The target is a DUF695 domain-containing protein from Mucilaginibacter, possibly a single domain of it.

Target sequence: MADKLKLDNSWLGGDGMDKTGTTVMVRYRPNLQGFIDSSKYQTRIDLDWLYDDTGDGAYMPSSGEQTGMEELEEALGFTFADDNQSILVFVYTSQGTRRWVWYTQDSHEAEQRMQEVINTFTDFDISITHKEDPEWKEYFGLIERYEDNSTVQ

Starting minibinder sequence: MKFALSEDGKVQVSENAERLLEIYYPVAKRYKDDEEGIEKLYELLVEKLGDPDEALKIVEMLLRR

A model of the two together, with the target as the first chain:
């Protein structure tokens, strides 16, 4: 009972444009202070999917790539759901990149689990990087950048 | 659980189901003894396949490994 960290399925965010008129899609989990205060999640993992410009003017993923991205996200959610070894906190899509931002208890374990799933997405340009971020600077920085979902930033 | 075998002895499932098998194979092993997790996986597969019987086949195949 002392370890009561539960991952809420609530998400905030939406579609918009940045200050240059470029389409941006963001979503993030609010209310993660318990995870931050636990000090168990000190490493950030960035999972990047590089997608092609279809020429539609918005530079968002094609429907086929969007479907693959959703499949990847769902499968990764399942692989971490039983123990919250890693938690997905922010998703950003714009200009040829979808980035899933995770915080993890152990980047080596997390990357092994992720790679096993990613290995089934062979036609896509997907990469994993990590960096120590014990204060969750990236998470708060991204939220500050996109917290006001007004159409002009 | 009911299976339809092909000529080469493989269980016959749709192409979408074959893809889901591939994706969830490494994931499902974590849930082998977790009845609640298995039920959630089944529910997800029903949603993605639109066919509860096919979803059940997939869950059984995933847990066999």
């Amino acid at each position: 009972m002392a370890d009561k960290l539960k991952l809420d399925n609530s998400w905030l965010g939406g579609d918009g444009m940045d200050k240059t008129g470029t389409t941006v899609m963001v979503r993030y989990r609010p209310n993660l202070q318990g995870f931050i205060d636990s000090s168990k999640y000190q490493t950030r993992i960035d999972l990047d999917w590089l997608y092609d410009d279809t020429g539609d003017g918005a530079y968002m993923p094609s429907s086929g790539e969007q479907t693959g991205m959703e499949e990847l996200e769902e499968a990764l959610g399942f692989t971490f759901a039983d123990d919250n070894q890693s938690i997905l906190v922010f998703v950003y899509t714009s200009q040829g990149t979808r980035r899933w931002v995770w915080y993890t208890q152990d980047s080596h374990e997390a990357e092994q689990r992720m790679q096993e799933v990613i290995n089934t997405f062979t036609d896509f340009d997907i990469s994993i990087t990590h960096k120590e971020d014990p204060e969750w600077k990236e998470y708060f920085g991204l939220i500050e950048r996109y917290e006001d979902n007004s159409t002009v930033q | 659980m009911k299976f339809a075998l092909s000529e080469d002895g493989k269980v016959q499932v749709s192409e979408n189901a074959e893809r889901l098998l591939e994706i969830y194979y490494p994931v499902a092993k974590r849930y082998k003894d977790d009845e609640e997790g298995i039920e959630k996986l089944y529910e997800l597969l029903v949603e993605k396949l639109g066919d509860p019987d096919e979803a059940l086949k997939i869950v059984e195949m995933l847990l066999r490994r």

Every structure and outcome described here was computed, and none was measured.

The first mutant changed the binder's leucine 20 to serine, glutamate 22 to glycine and leucine 41 to valine. Its predicted affinity stood far below that of the starting design, and it could not be placed reliably on the target. Glu22 in helix 1 had rested against target Thr120, and Leu41 in helix 2 against target Phe78, while Leu20 made no lasting contact. Smaller side chains may have weakened both the packing and the helices, but no single mutation could be blamed.

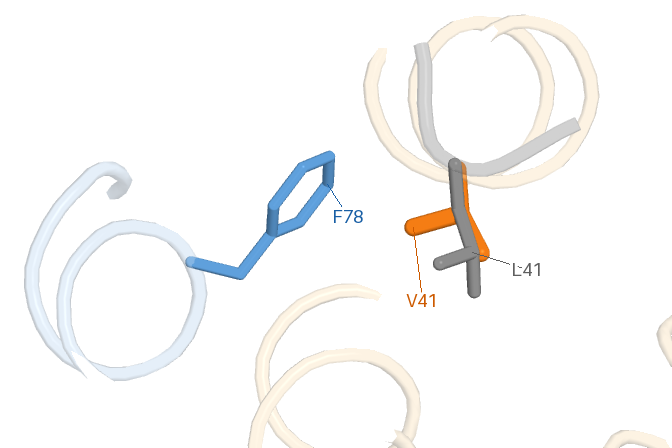
Leucine 41 to valine near target Phe78, with the mutant laid onto the earlier pose, the old side chain gray, the new one orange and the target blue. Dashes in these pictures mark polar contacts in a single prediction; the text follows the consensus of the predictions, so the two can differ.

Our model suggested that changing isoleucine 23 to glycine and leucine 41 to tyrosine greatly hindered recognition of the target, leaving no dependable complex. Ile23 had lain against target Glu71 and Phe121. Glycine offers no side chain to cover that surface, and tyrosine may also have crowded target Phe78.

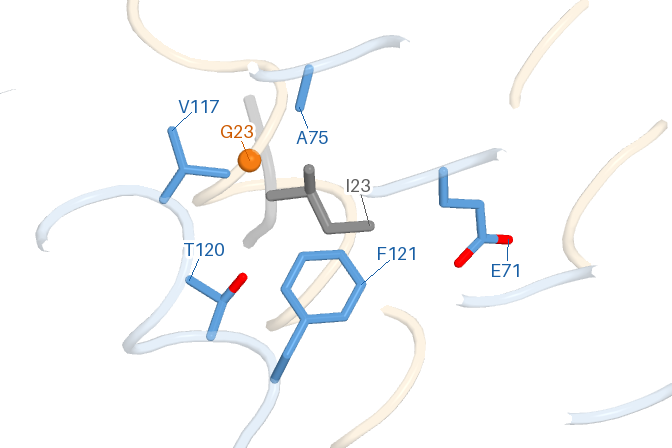
Isoleucine 23 to glycine, with target Glu71, Ala75, Val117, Thr120 and Phe121.

With asparagine 16 changed to lysine, predicted recognition was better. Neither side chain at this helix 1 position touched the target consistently, and the binder's Glu22 loosened from target Thr120, so the contacts did not explain the gain. This mutant became the best design so far.

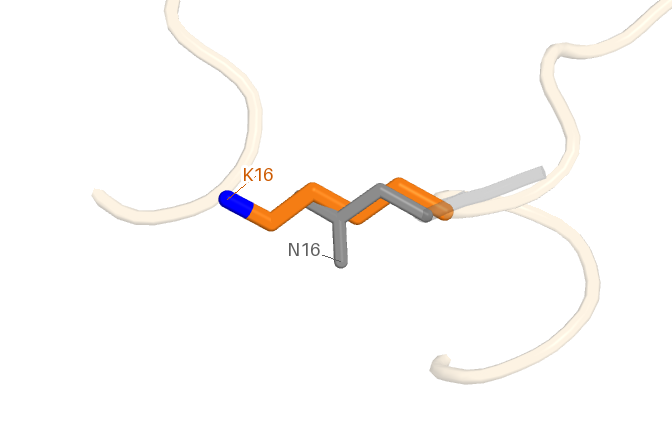
Asparagine 16 to lysine, with no target residue close enough to be drawn.

Changing arginine 30 to glutamate and leucine 44 to lysine gave a modelled interface that was likely worse than that of the best design so far. Arg30 in helix 1 had formed a salt bridge with target Asp83, despite lying against the similarly charged target Arg113. Glu30 paired with Arg113 instead. In helix 2, Leu44 had packed against target Glu74 and Phe78, whereas lysine kept only Phe78. Either change could have been costly, and both were dropped.

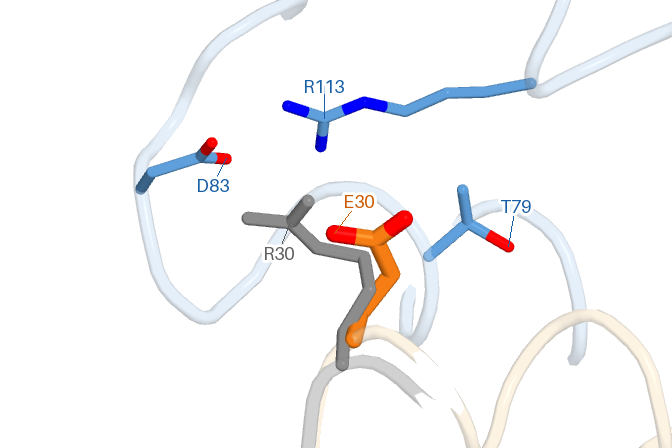
Arginine 30 to glutamate, with target Thr79, Asp83 and Arg113.

Predicted binding was severely impaired on changing glutamate 22 to proline and tyrosine 31 to valine, and no credible arrangement emerged. Glu22 had only grazed target Thr120, but proline tends to disrupt a helix. Tyr31 had hydrogen-bonded to the backbone of target Phe78 and packed against Phe78 and Asp82, a role for which valine lacks both the reach and the hydroxyl.

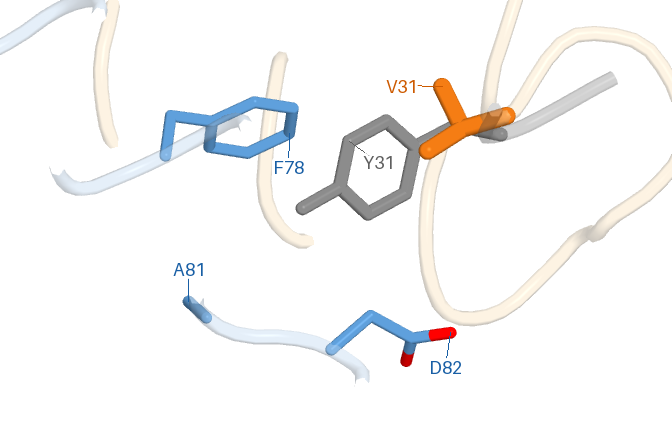
Tyrosine 31 to valine, with target Phe78, Ala81 and Asp82.

Changing glutamine 12 to glutamate, leucine 21 to alanine and aspartate 34 to asparagine made essentially no difference to predicted engagement of the target. Positions 12 and 21 stayed out of the interface. In a loop, Asn34 hydrogen-bonded to target Asp82, which the aspartate had only brushed, while the binder's Arg30 switched its salt bridge from target Asp83 to Glu116. A new hydrogen bond thus brought no net benefit, and the mutant was set aside.

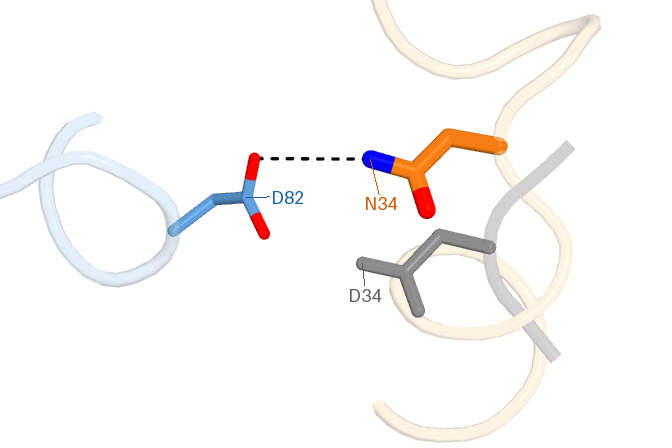
Aspartate 34 to asparagine, with target Asp82.

After isoleucine 23 was changed to lysine and arginine 30 to threonine, predicted affinity fell far below that of the best design so far, with no trustworthy placement. Lysine brought a charge to the position that had packed against the nonpolar ring of target Phe121. Threonine, being short and neutral, could not replace the salt bridge to target Asp83.

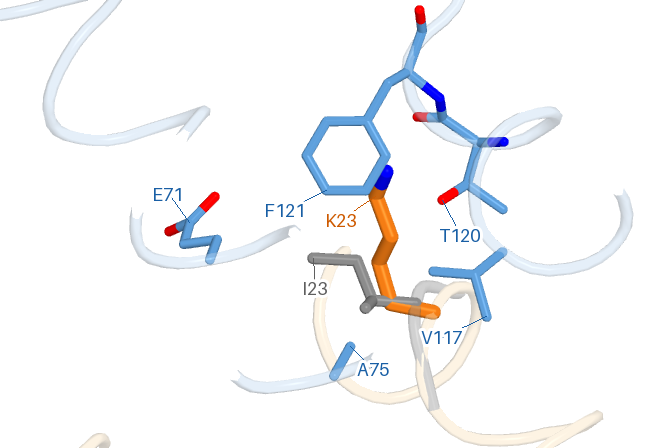
Isoleucine 23 to lysine, laid onto the earlier pose, with target Glu71, Ala75, Val117, Thr120 and Phe121.

The model indicated that changing aspartate 34 to tyrosine hindered recognition. The ring found no stable contact where aspartate had skimmed target Asp82. Elsewhere, the binder's Pro26 and Lys29 lost target Glu116, Arg30 moved from target Asp83 to Glu116, and the binder's Glu47 approached the like-charged target Glu74. These rearrangements may have outweighed a new hydrogen bond from the binder's Tyr24 to the backbone of target Ala75.

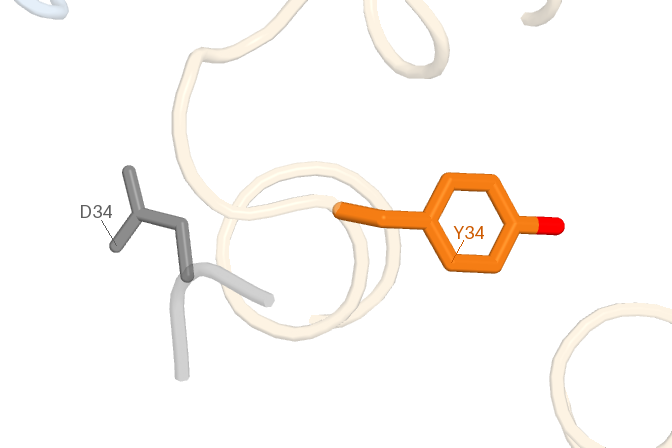
Aspartate 34 to tyrosine, with the old binder laid onto the new pose and no target residue close enough to be drawn.

In the proline 26 to leucine mutant, predicted recognition was much poorer. Leucine still lay against target Glu116, but the binder shifted. Its Ile23 left target Phe121, Tyr24 left target Ala75, and Lys29 lost its salt bridge to Glu116. New contacts from the binder's Lys16 and Arg19 to target Glu71 apparently did not make up for the displaced helix 1 packing.

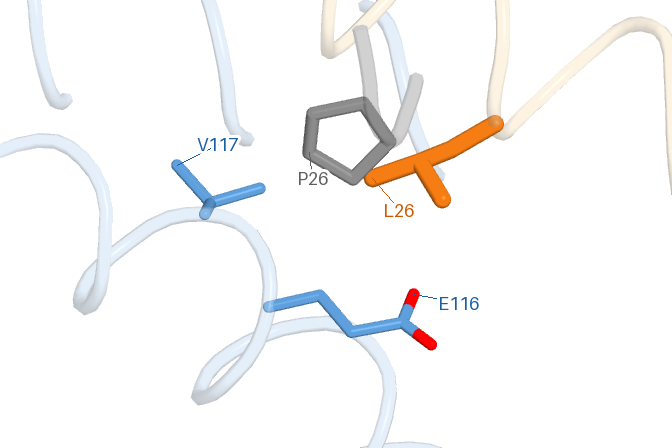
Proline 26 to leucine, with target Glu116 and Val117.

Changing arginine 30 to glutamate on its own gave a modelled interface that was likely far worse than that of the best design so far. On paper the swap was attractive, since it turned repulsion from target Arg113 into a salt bridge. However, it gave up the bridge to target Asp83 and placed a negative charge near the acidic loop holding Asp82 and Asp83, which seemed to matter more. The contacts did not show why the loss had been milder alongside Lys44.

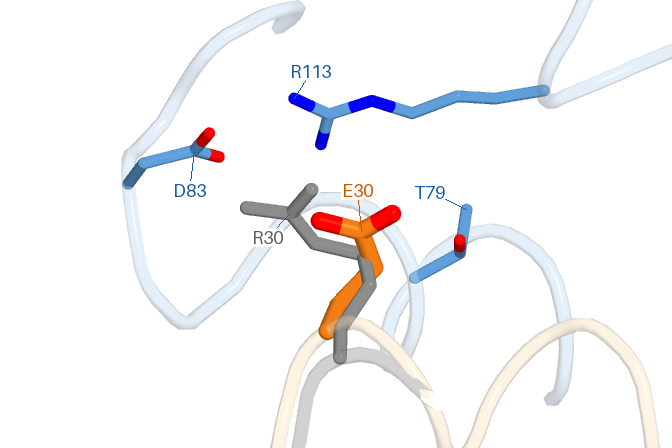
Arginine 30 to glutamate, with target Thr79, Asp83 and Arg113.

Predicted binding was impaired by changing valine 27 to alanine. Both side chains in helix 1 touched target Phe78 and Thr79, but a lone methyl group presumably filled the space less completely. Keeping the same partners did not guarantee the same fit.

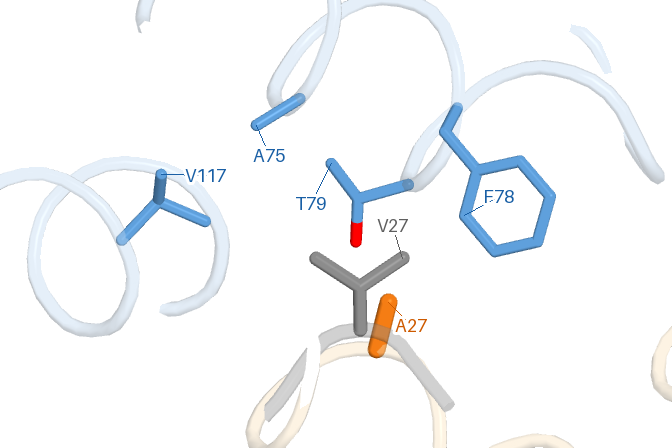
Valine 27 to alanine, with target Ala75, Phe78, Thr79 and Val117.

Changing alanine 17 to glycine, leucine 21 to alanine and leucine 44 to phenylalanine improved predicted engagement. Only position 44 contacted the target, and its ring packed against target Glu74 and Phe78 as leucine had. The binder's Tyr24 gained a hydrogen bond to the backbone of target Ala75 and Glu22 returned to target Thr120, although Lys40 slipped off Phe78. Broader aromatic packing was a plausible cause, but it was not tested alone. All three mutations were carried forward.

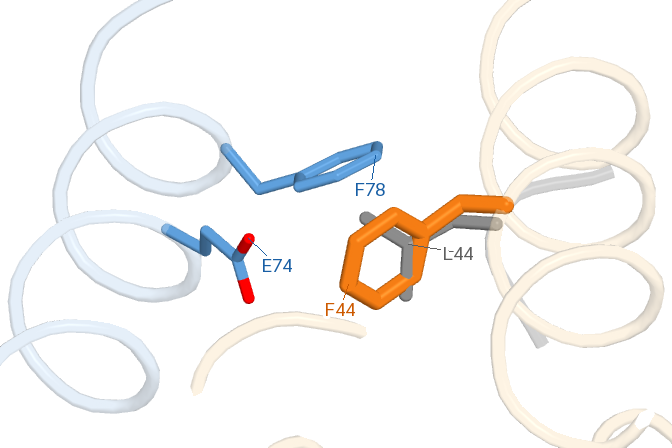
Leucine 44 to phenylalanine, with target Glu74 and Phe78.

With tyrosine 24 changed to glutamate, lysine 29 to leucine and tyrosine 31 to aspartate, predicted affinity stood far below that of the best design so far, and no convincing complex formed. Both tyrosines had packed against target Phe78 and hydrogen-bonded to the target backbone, and Lys29 had paired with target Glu116. The mutant traded these interactions for negative charge facing an already acidic surface.

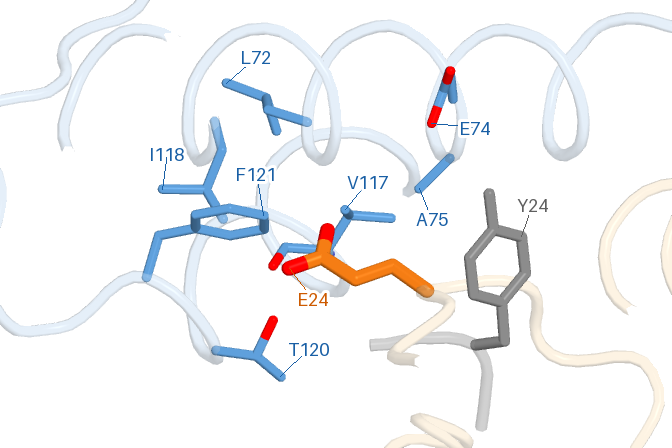
Tyrosine 24 to glutamate, laid onto the earlier pose, with target residues including Glu74, Ala75, Val117 and Phe121.

The calculations suggested that changing tyrosine 25 to alanine and aspartate 34 to asparagine enhanced recognition. Position 25 made no lasting target contact before or after, and Asn34 merely grazed target Asp82. The binder's Val27 and Arg30 stopped packing against target Thr79, and Arg30 settled against target Arg113. Removing a negative charge near Asp82 may have helped, but Asn34 had earlier appeared in a mutant with no gain, so the cause remained uncertain. Both mutations were kept.

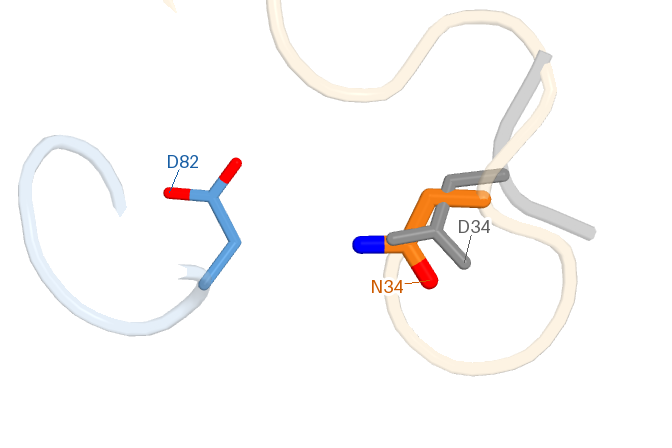
Aspartate 34 to asparagine, with target Asp82.

In the valine 27 to tryptophan mutant, predicted recognition was far poorer. Tryptophan reached target Thr79 as well as Phe78, but the binder's Tyr31 lost both its packing and its hydrogen bond with Phe78. The large ring probably displaced this neighbor. Together with the alanine result, this pointed to a space suited to something the size of valine.

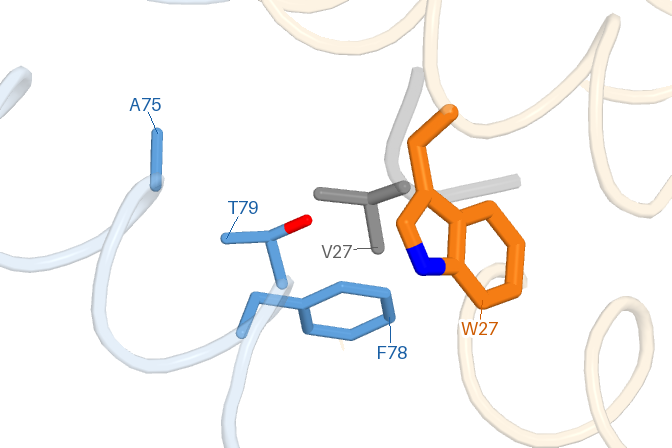
Valine 27 to tryptophan, with target Ala75, Phe78 and Thr79.

Changing arginine 19 to phenylalanine, tyrosine 31 to phenylalanine and lysine 48 to leucine gave a modelled interface that was likely much worse, with no reliable placement. Arg19 and Tyr31 had hydrogen-bonded to the backbone at target Thr120 and Phe78, respectively, and Lys48 had formed a salt bridge with target Glu74. Nonpolar replacements could supply none of these, though the individual costs could not be separated.

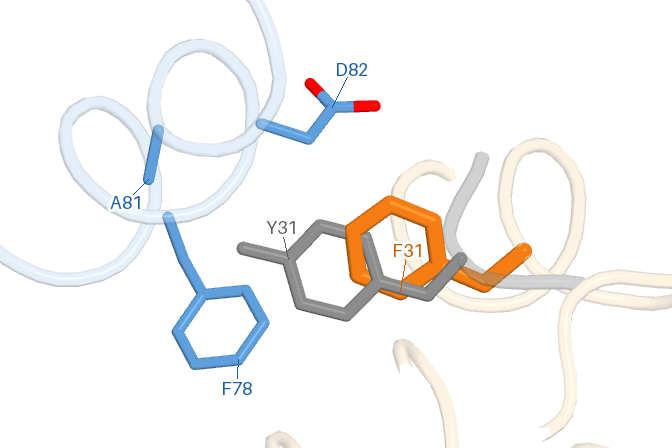
Tyrosine 31 to phenylalanine, with target Phe78, Ala81 and Asp82.

Predicted binding was roughly preserved on changing proline 26 to glutamate and lysine 40 to valine. Glu26 still packed against target Glu116 despite their like charges, while Val40 in helix 2 settled against target Phe78, which lysine had scarcely reached. The effects may have cancelled, or both may have been small. Proline was therefore not indispensable here, but the mutant was not adopted.

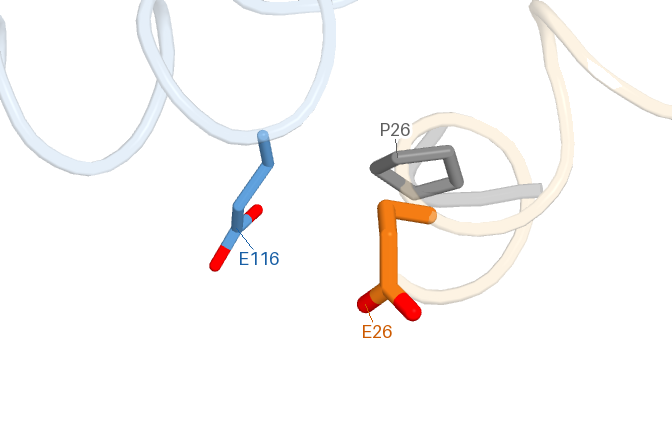
Proline 26 to glutamate, with target Glu116.

Changing isoleucine 23 to serine caused a large loss of predicted engagement and left no dependable complex. Small, polar serine presumably could not reproduce the packing against target Glu71 and Phe121. This single mutation showed the importance of Ile23, which the glycine and lysine mutants had only hinted at.

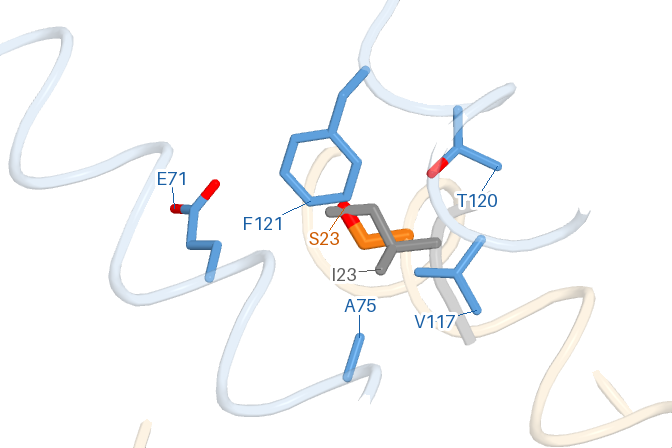
Isoleucine 23 to serine, with target Glu71, Ala75, Val117, Thr120 and Phe121.

The best design overall carried Lys16, Gly17, Ala21, Ala25, Asn34 and Phe44. It was predicted to bind far better than the starting design, through a confidently modelled interface.

Final sequence: MKFALSEDGKVQVSEKGERLAEIYAPVAKRYKDNEEGIEKLYEFLVEKLGDPDEALKIVEMLLRR

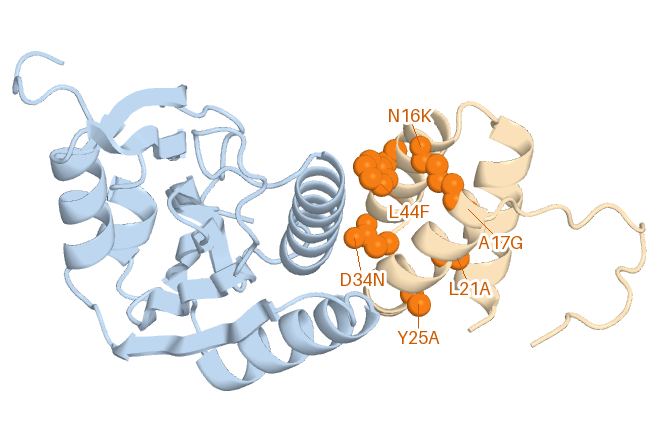
The final complex, with the target pale blue, the binder pale orange and the side chains that differ from the start shown as orange spheres.

For this target, the predictions favored a hydrophobic core edged by polar contacts. They called for a substantial nonpolar side chain such as isoleucine at binder position 23, against target Glu71 and Phe121, and a valine-sized one at 27, against target Phe78. The binder's Tyr24, Tyr31, Leu41 and Phe44 also surrounded Phe78, with both tyrosines hydrogen-bonding to the target backbone. At the edge, the predictions favored arginine at 30 for target Asp82 and Asp83, even beside target Arg113. The best design also retained Arg19 for the backbone of target Thr120 and Lys48 for target Glu74, although these, like the residues around Phe78 other than Val27, were changed only in combination. Positions without steady contacts were worth varying, since each gain involved at least one. The predictions argued against a tiny or polar residue at 23, a much smaller or larger one at 27, glutamate at 30, leucine at 26, tyrosine at 34, and stripping several polar contacts at once.